The target is MM9, a synthetic protein construct. Its binding site is a largely helical surface, with a hydrophobic patch bordered by charged side chains and polar loops.

Target sequence: MVLDVTKDHWLPYVLLAQLPVMVLFRKDNDEEAKKVEYIVRELAQEFDGLIRVFYVDINKAPEIAKKYNITTTPTVAFFHNGELKSVFTGAITKDQLRDEILKYLGLEHHHHHH

The starting design is a 65-residue minibinder: MKISAEEFIKRLRKKLKEVDSEEKKRFIRFLIRALEIVKNRPKLDEDDLEFIFDVIDSNPDFKLN

The two are predicted to dock like this:
């Protein structure tokens, strides 16, 4: 289950998290975001216990979106040790997000033995 | 500019003495406690502090679980 984070909990839930954090910035009734929400939910299950995953509704927490210059939705952002590390917009794919997660966990997906 | 967890806590304690709402005081104490128990060294900055002070100043009724 992926929780929405509001301004009150941004520091303790995201910035102070002990694990890497993946955040989906979204808004209600965003048909383009539904595909990315599904991807994010699948990855939250796949990496359960290894990453933290949250939603931010940009209309309910505009202060968070403003702080990180999030101007479009859907946007996926990664945080680690209190820092914004990477941001993905546009045609977001599950493979892009999985590869980024593996990077913060120190696990590369592709092997080039040849 | 980076702010150590200790400096962040110091500024939060100063803010705690300045606010007049018990709900604001509870929120600030919660943040201080969260910073005290963090094992990693978060890279927080003045913008993070300013964000939190804006949250405290703009929200008169904090509900914590």
């Amino acid at each position: 289950m992926v929780l929405d984070v509001t301004k009150d909990h941004w520091l303790p839930y995201v910035l102070l998290a002990q694990l890497p954090v993946m955040v989906l910035f979204r808004k209600d009734n965003d048909e383009e975001a539904k595909k990315v929400e599904y991807i994010v939910r699948e990855l939250a299950q796949e990496f359960d216990g290894l990453i933290r995953v949250f939603y931010v509704d940009i209309n309910k927490a505009p202060e968070i979106a403003k702080k990180y210059n999030i101007t479009t939705t859907p946007t996926v952002a990664f945080f680690h040790n209190g820092e914004l590390k990477s941001v993905f917009t546009g045609a977001i794919t599950k493979d892009q997000l999985r590869d980024e997660i593996l990077k913060y966990l120190g696990l590369e997906h592709h092997h080039h033995h040849h | 500019m980076k702010i150590s967890a200790e400096e962040f806590i110091k500024r939060l304690r100063k803010k705690l003495k300045e606010v007049d709402s018990e709900e604001k005081k509870r929120f600030i104490r919660f943040l201080i406690r969260a910073l005290e128990i963090v094992k990693n060294r978060p890279k927080l900055d003045e913008d993070d502090l300013e964000f939190i002070f804006d949250v405290i100043d703009s929200n008169p009724d904090f509900k914590l679980n």

Initially, binder F30, L31, L35, V38, P42, L44 and I52 cover the patch formed by target L11, P12, L15 and L16, while binder F51 sits against target K7, W10, E63, I64 and K67. All structures and outcomes here are computed predictions, plausible but never measured. Each trial modifies the best design so far, which I call the template.

### Trial 1: F8Y/F27Y/K39L

My read on F8Y/F27Y/K39L is a large loss in predicted affinity. In the template, F27 in helix 2 rests against target D8, while F8 and K39 only graze target L11 and Q18, respectively. The variant has no reliable bound position, so its contacts can't identify the culprit.

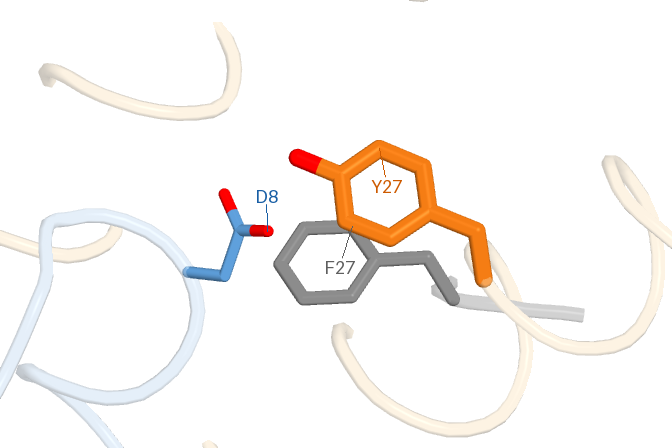
F27Y near target D8, overlaid on the template's pose, with the old side chain gray, the new one orange and the target residue blue. Here and below, any dashes link polar atoms that lie close in one sampled model; the description keeps to bonds found in a majority of the models.

### Trial 2: K43Q/D47G

Predicted affinity for K43Q/D47G goes up, making this the template. Loop position 43 and helix 3 position 47 keep their hydrogen bonds to target N81 and K67, respectively. Both use the binder's backbone, which may explain why the side chains are replaceable. Elsewhere, binder N40 gains a hydrogen bond to the backbone of target A17, and binder F62 engages target D8 and H9, so the benefit may be indirect.

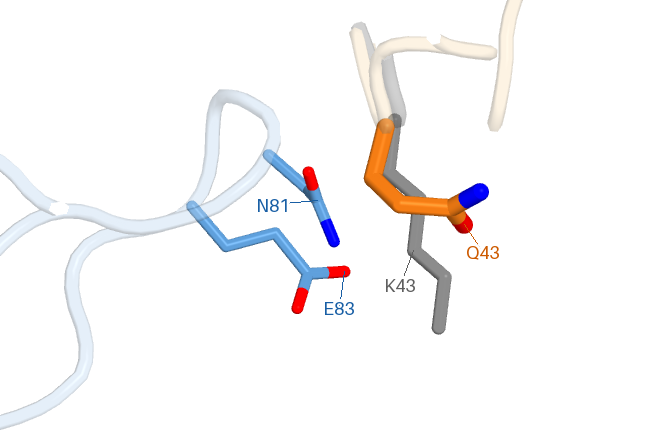
K43Q beside target N81 and E83.

### Trial 3: F8I/N40Q

With F8I/N40Q, modelled binding deteriorates. In helix 1, isoleucine loses the contact F8 makes with target L11. In the loop, the longer glutamine trades N40's hydrogen bonds to target A17 and N81 for packing and hydrogen bonding at target Q18. Either change could be responsible.

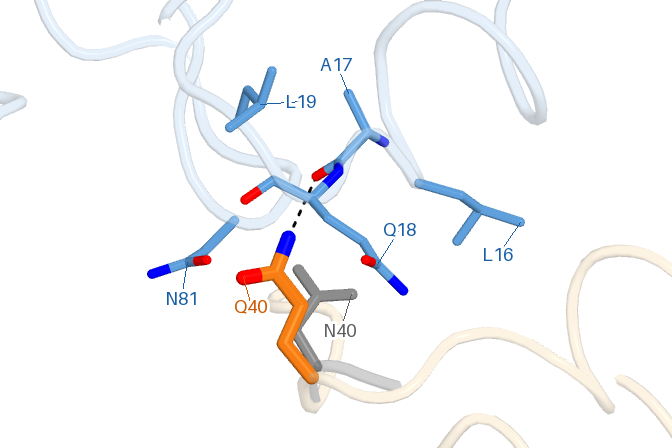
N40Q with target A17, Q18 and N81.

### Trial 4: K39A

K39A is predicted to destabilize the complex. This loop lysine lies against target Q18, which alanine hardly reaches. The contacts that binder N40 and F62 gained in trial 2 also vanish, suggesting that the long side chain helps seat the binder.

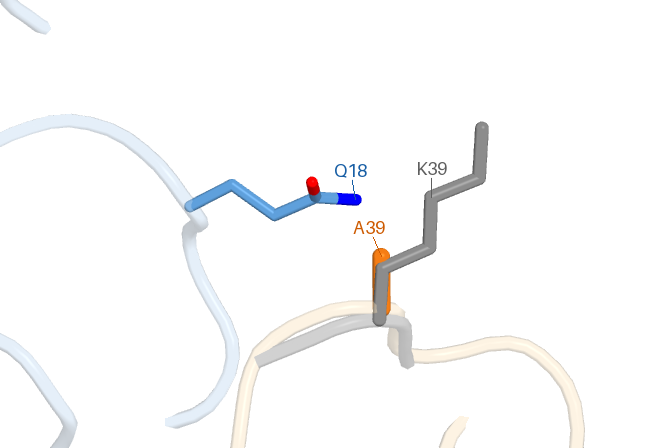
K39A next to target Q18.

### Trial 5: A34W/P42F

Given A34W/P42F, the binder is expected to bind far worse. A34 in helix 2 skims target P12 and L16, and loop residue P42 leans on target L16. No convincing complex emerges, perhaps because the large rings crowd the interface or the loop needs proline's rigidity.

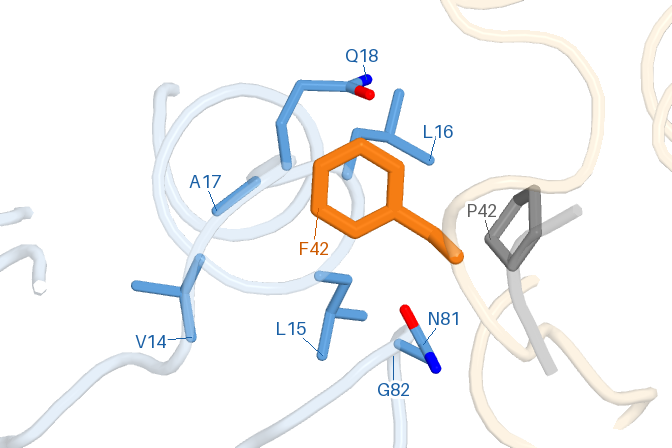
P42F overlaid on the template's pose, near target L15, L16 and N81.

### Trial 6: F8Y

I'd call F8Y a heavy loser for predicted binding. F8 contacts target L11, and adding just a hydroxyl leaves the binder without a dependable placement. A polar group is probably unwelcome in this hydrophobic spot, which could also account for trial 1.

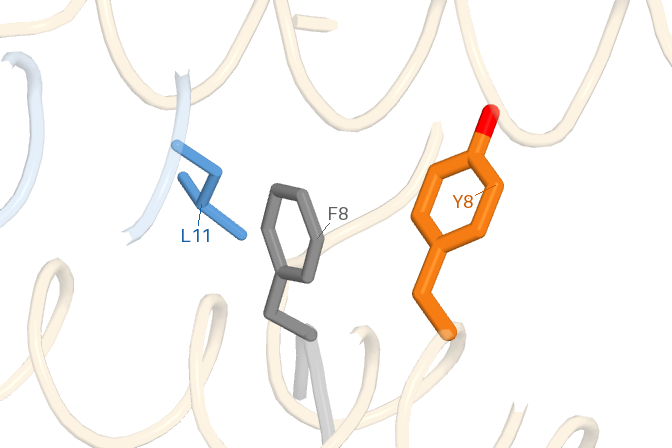
F8Y overlaid on the template's pose, beside target L11.

### Trial 7: Q43K/V55I

For Q43K/V55I, I read the prediction as a large loss in affinity. Q43 pairs backbones with target N81 and V55 in helix 3 touches target K7, but the variant's placement is uncertain. Since the starting design accommodates K43, I suspect the bulkier isoleucine, though it isn't tested alone.

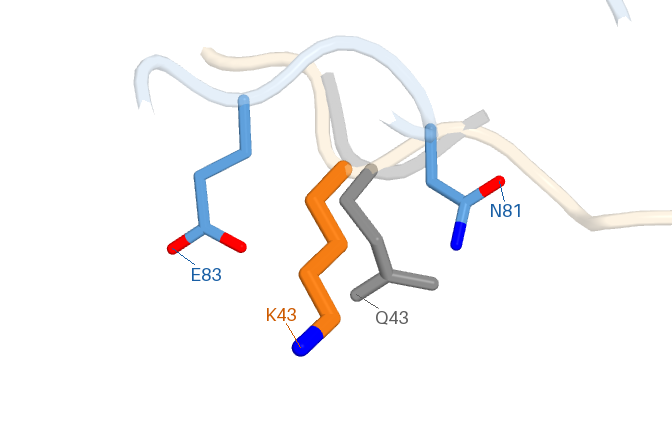
Q43K beside target N81 and E83.

### Trial 8: L44N

Predicted affinity for L44N drops sharply. The leucine reaches from the binder's loop to target L11 and L15, and with asparagine no credible binding mode remains. An amide of similar size presumably can't replace that leucine-to-leucine packing and is costly to bury.

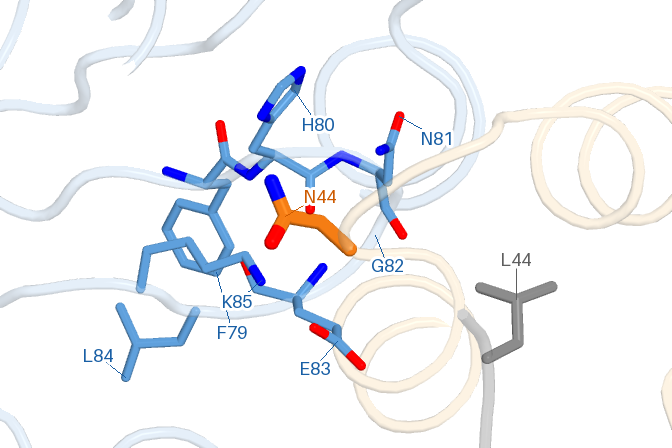
L44N overlaid on the template's pose, with target N81, G82 and E83.

### Trial 9: V38M/D61F/K63R

Relative to the template, modelled binding deteriorates badly with V38M/D61F/K63R. All are loop positions: V38 sits against target L16, while D61 and K63 only brush target D8 and H9. Without a trustworthy complex for the variant, the cause stays open.

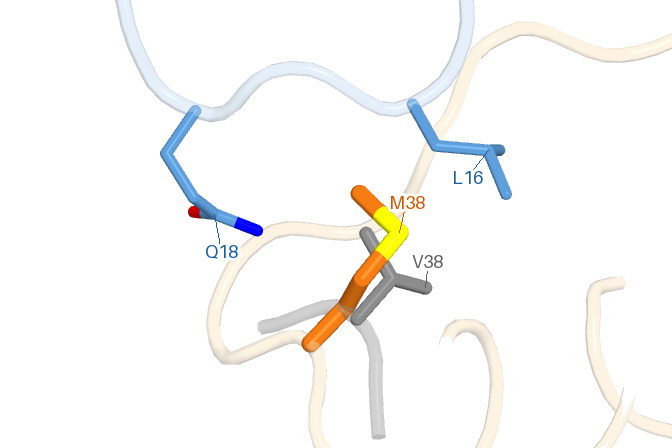
V38M near target L16 and Q18.

### Trial 10: F27N

F27N strongly destabilizes the computed complex. The template's ring lies against target D8, whereas the variant has no well-defined bound position. A polar residue might seem a natural neighbour for aspartate, but the ring's broad packing surface apparently matters more.

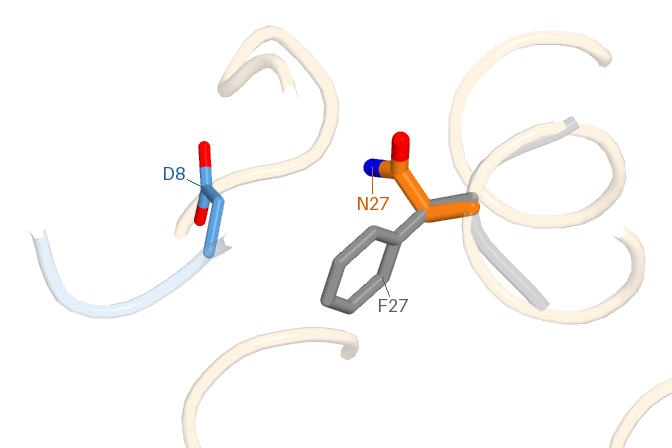
F27N overlaid on the template's pose, beside target D8.

### Trial 11: P42R/I52T

With P42R/I52T, the binder is expected to bind worse. R42 keeps proline's contact with target L16 and adds hydrogen bonds to the backbone of target L16 and A17. However, binder N40 loses its bonds to target A17 and N81, and binder L44 comes off target L15. In helix 3, T52 retains little of isoleucine's contact with target L11. The new bonds seem not to repay these losses.

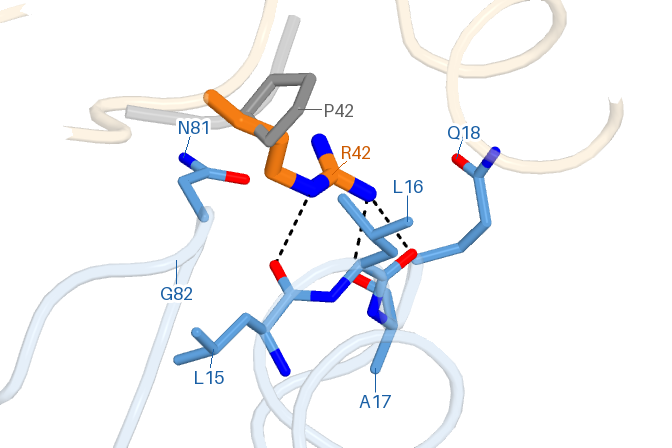
P42R with target L16, A17 and N81.

### Trial 12: L35V/D48A

Going by the prediction, L35V/D48A is a big loser. L35 in helix 2 meets target L16, while D48 in helix 3 touches target L15 and forms a salt bridge with target K67. The variant can't be placed reliably. Valine has less reach and alanine has no charge, so either could be to blame.

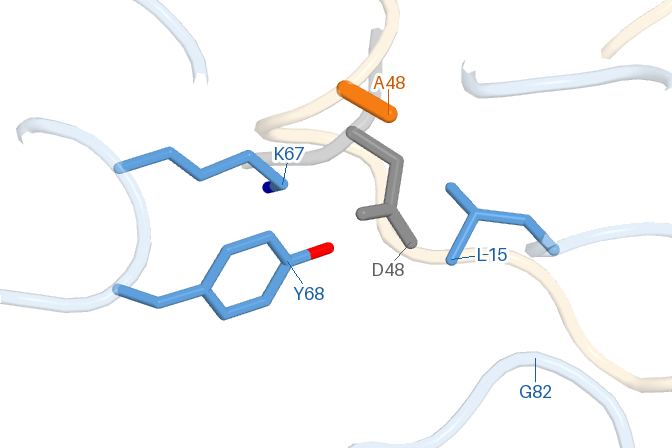
D48A overlaid on the template's pose, near target L15, K67 and Y68.

### Trial 13: N40D/L44V

My read on N40D/L44V is a steep fall in predicted affinity, with no clear binding mode. Aspartate lacks the hydrogen bond donor that N40 offers near target A17 and N81, and valine may fall short of target L11 and L15, which L44 reaches. The effects can't be separated.

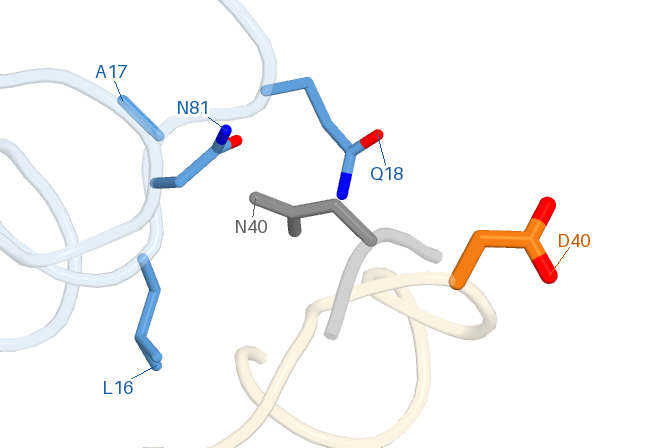
N40D with target A17, Q18 and N81.

### Trial 14: F27I/G47A/S58R

Predicted affinity for F27I/G47A/S58R goes far down. The substitutions remove the ring against target D8, add a methyl where the binder's backbone bonds to target K67, and put a positive charge in helix 3 near target K7, which S58 only grazes. Each might hurt, but the variant's geometry is too uncertain to say which.

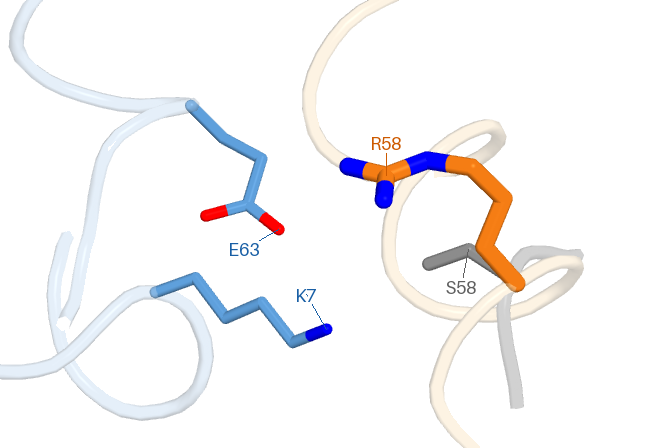
S58R overlaid on the template's pose, near target K7 and E63.

### Trial 15: F27Y

With F27Y alone, modelled binding improves, and this becomes the template. Tyrosine keeps the ring against target D8 and adds a hydrogen bond to that residue's backbone. It apparently succeeds where asparagine fails by adding polarity without sacrificing packing. In trial 1, the accompanying substitutions probably mask this benefit.

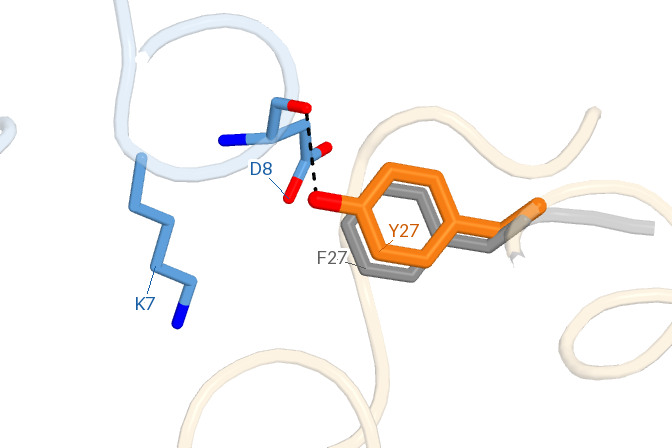
F27Y beside target K7 and D8.

### Trial 16: V38Y/N40G/I52T

V38Y/N40G/I52T is predicted to stabilize the complex and is carried forward. Y38 keeps valine's contact with target L16, extends to target Q18 and hydrogen bonds to target N81, seemingly taking over from N40, whose contacts disappear with glycine. T52 again hardly reaches target L11, but binder L31 now packs there. The backbones of binder K63 and N65 also bond to target H9 and Y13. No single substitution can be credited from this trial.

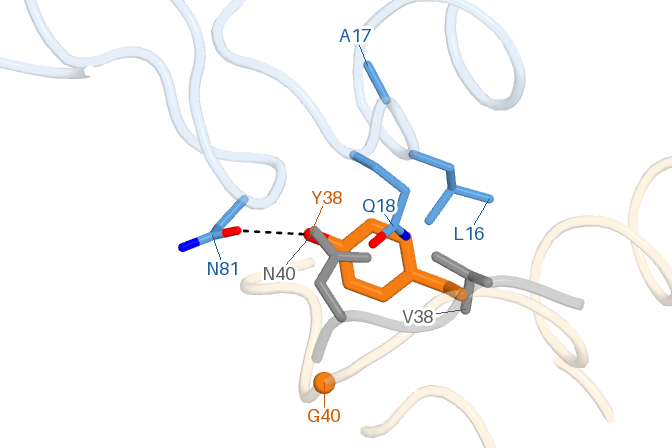
V38Y/N40G with target L16, A17, Q18 and N81.

### Trial 17: I37K

Given I37K, the binder is expected to bind about the same, so the template stays. Neither residue at this helix 2 position makes lasting contact with the target, which probably explains why a charge is tolerated.

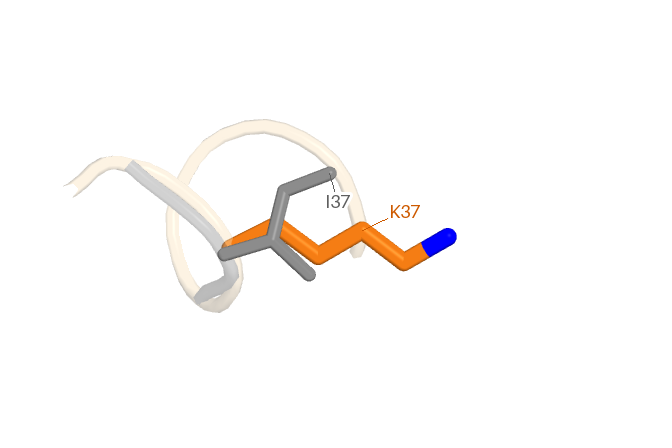
I37K, with no target residue close enough to draw.

### Trial 18: Y38L

I'd call Y38L a major loser for predicted binding. Leucine still touches target L16 and Q18 but can't make the hydrogen bond to target N81. This suggests that tyrosine's hydroxyl, perhaps along with its ring, is important once binder N40 is gone.

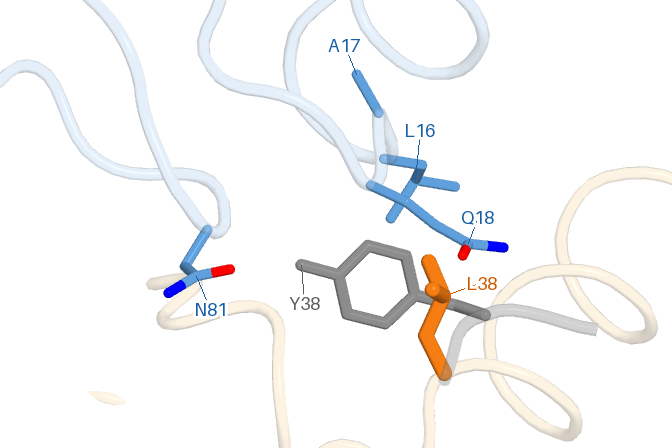
Y38L with target L16, Q18 and N81.

### The final design and what MM9 wants

The best design comes from trial 16 and carries F27Y/V38Y/N40G/K43Q/D47G/I52T. It is predicted to bind far better than the start, with a confidently modelled interface.

Final sequence: MKISAEEFIKRLRKKLKEVDSEEKKRYIRFLIRALEIYKGRPQLDEGDLEFTFDVIDSNPDFKLN

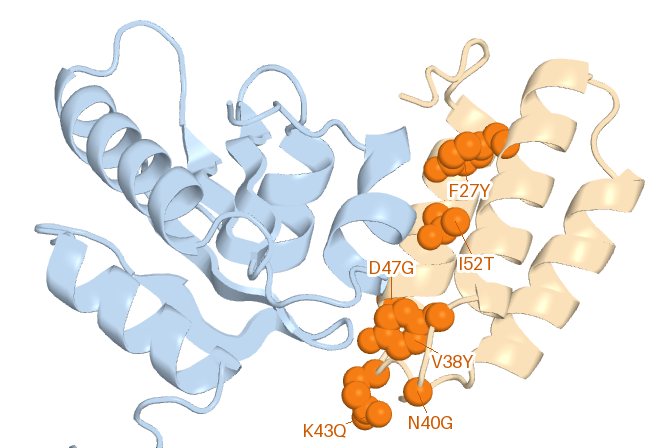
The final complex, with the target pale blue, the binder pale orange and side chains that differ from the start as orange spheres.

The predictions favor hydrophobic cover over target L11, P12, L15 and L16. The clearest evidence is for binder F8 and L44, with F30, L31, L35 and P42 completing the layer. The best design also retains binder F51, which is never varied, and the salt bridge from binder D48 to target K67, which is never tested alone.

At the polar edges, they favor tyrosines that both pack and hydrogen bond: binder Y27 at target D8, and binder Y38, in the company of G40 and T52, at target L16, Q18 and N81. Binder positions 43 and 47 bond through their backbones, and glutamine with glycine is the preferred pairing there.

They argue against polar substitutions at binder positions 8 and 44, removing the rings at 27 or 38, trimming K39 to alanine, and putting bulky aromatics at 34 and 42 together. A new hydrogen bond looks most useful when the hydrophobic patch stays covered.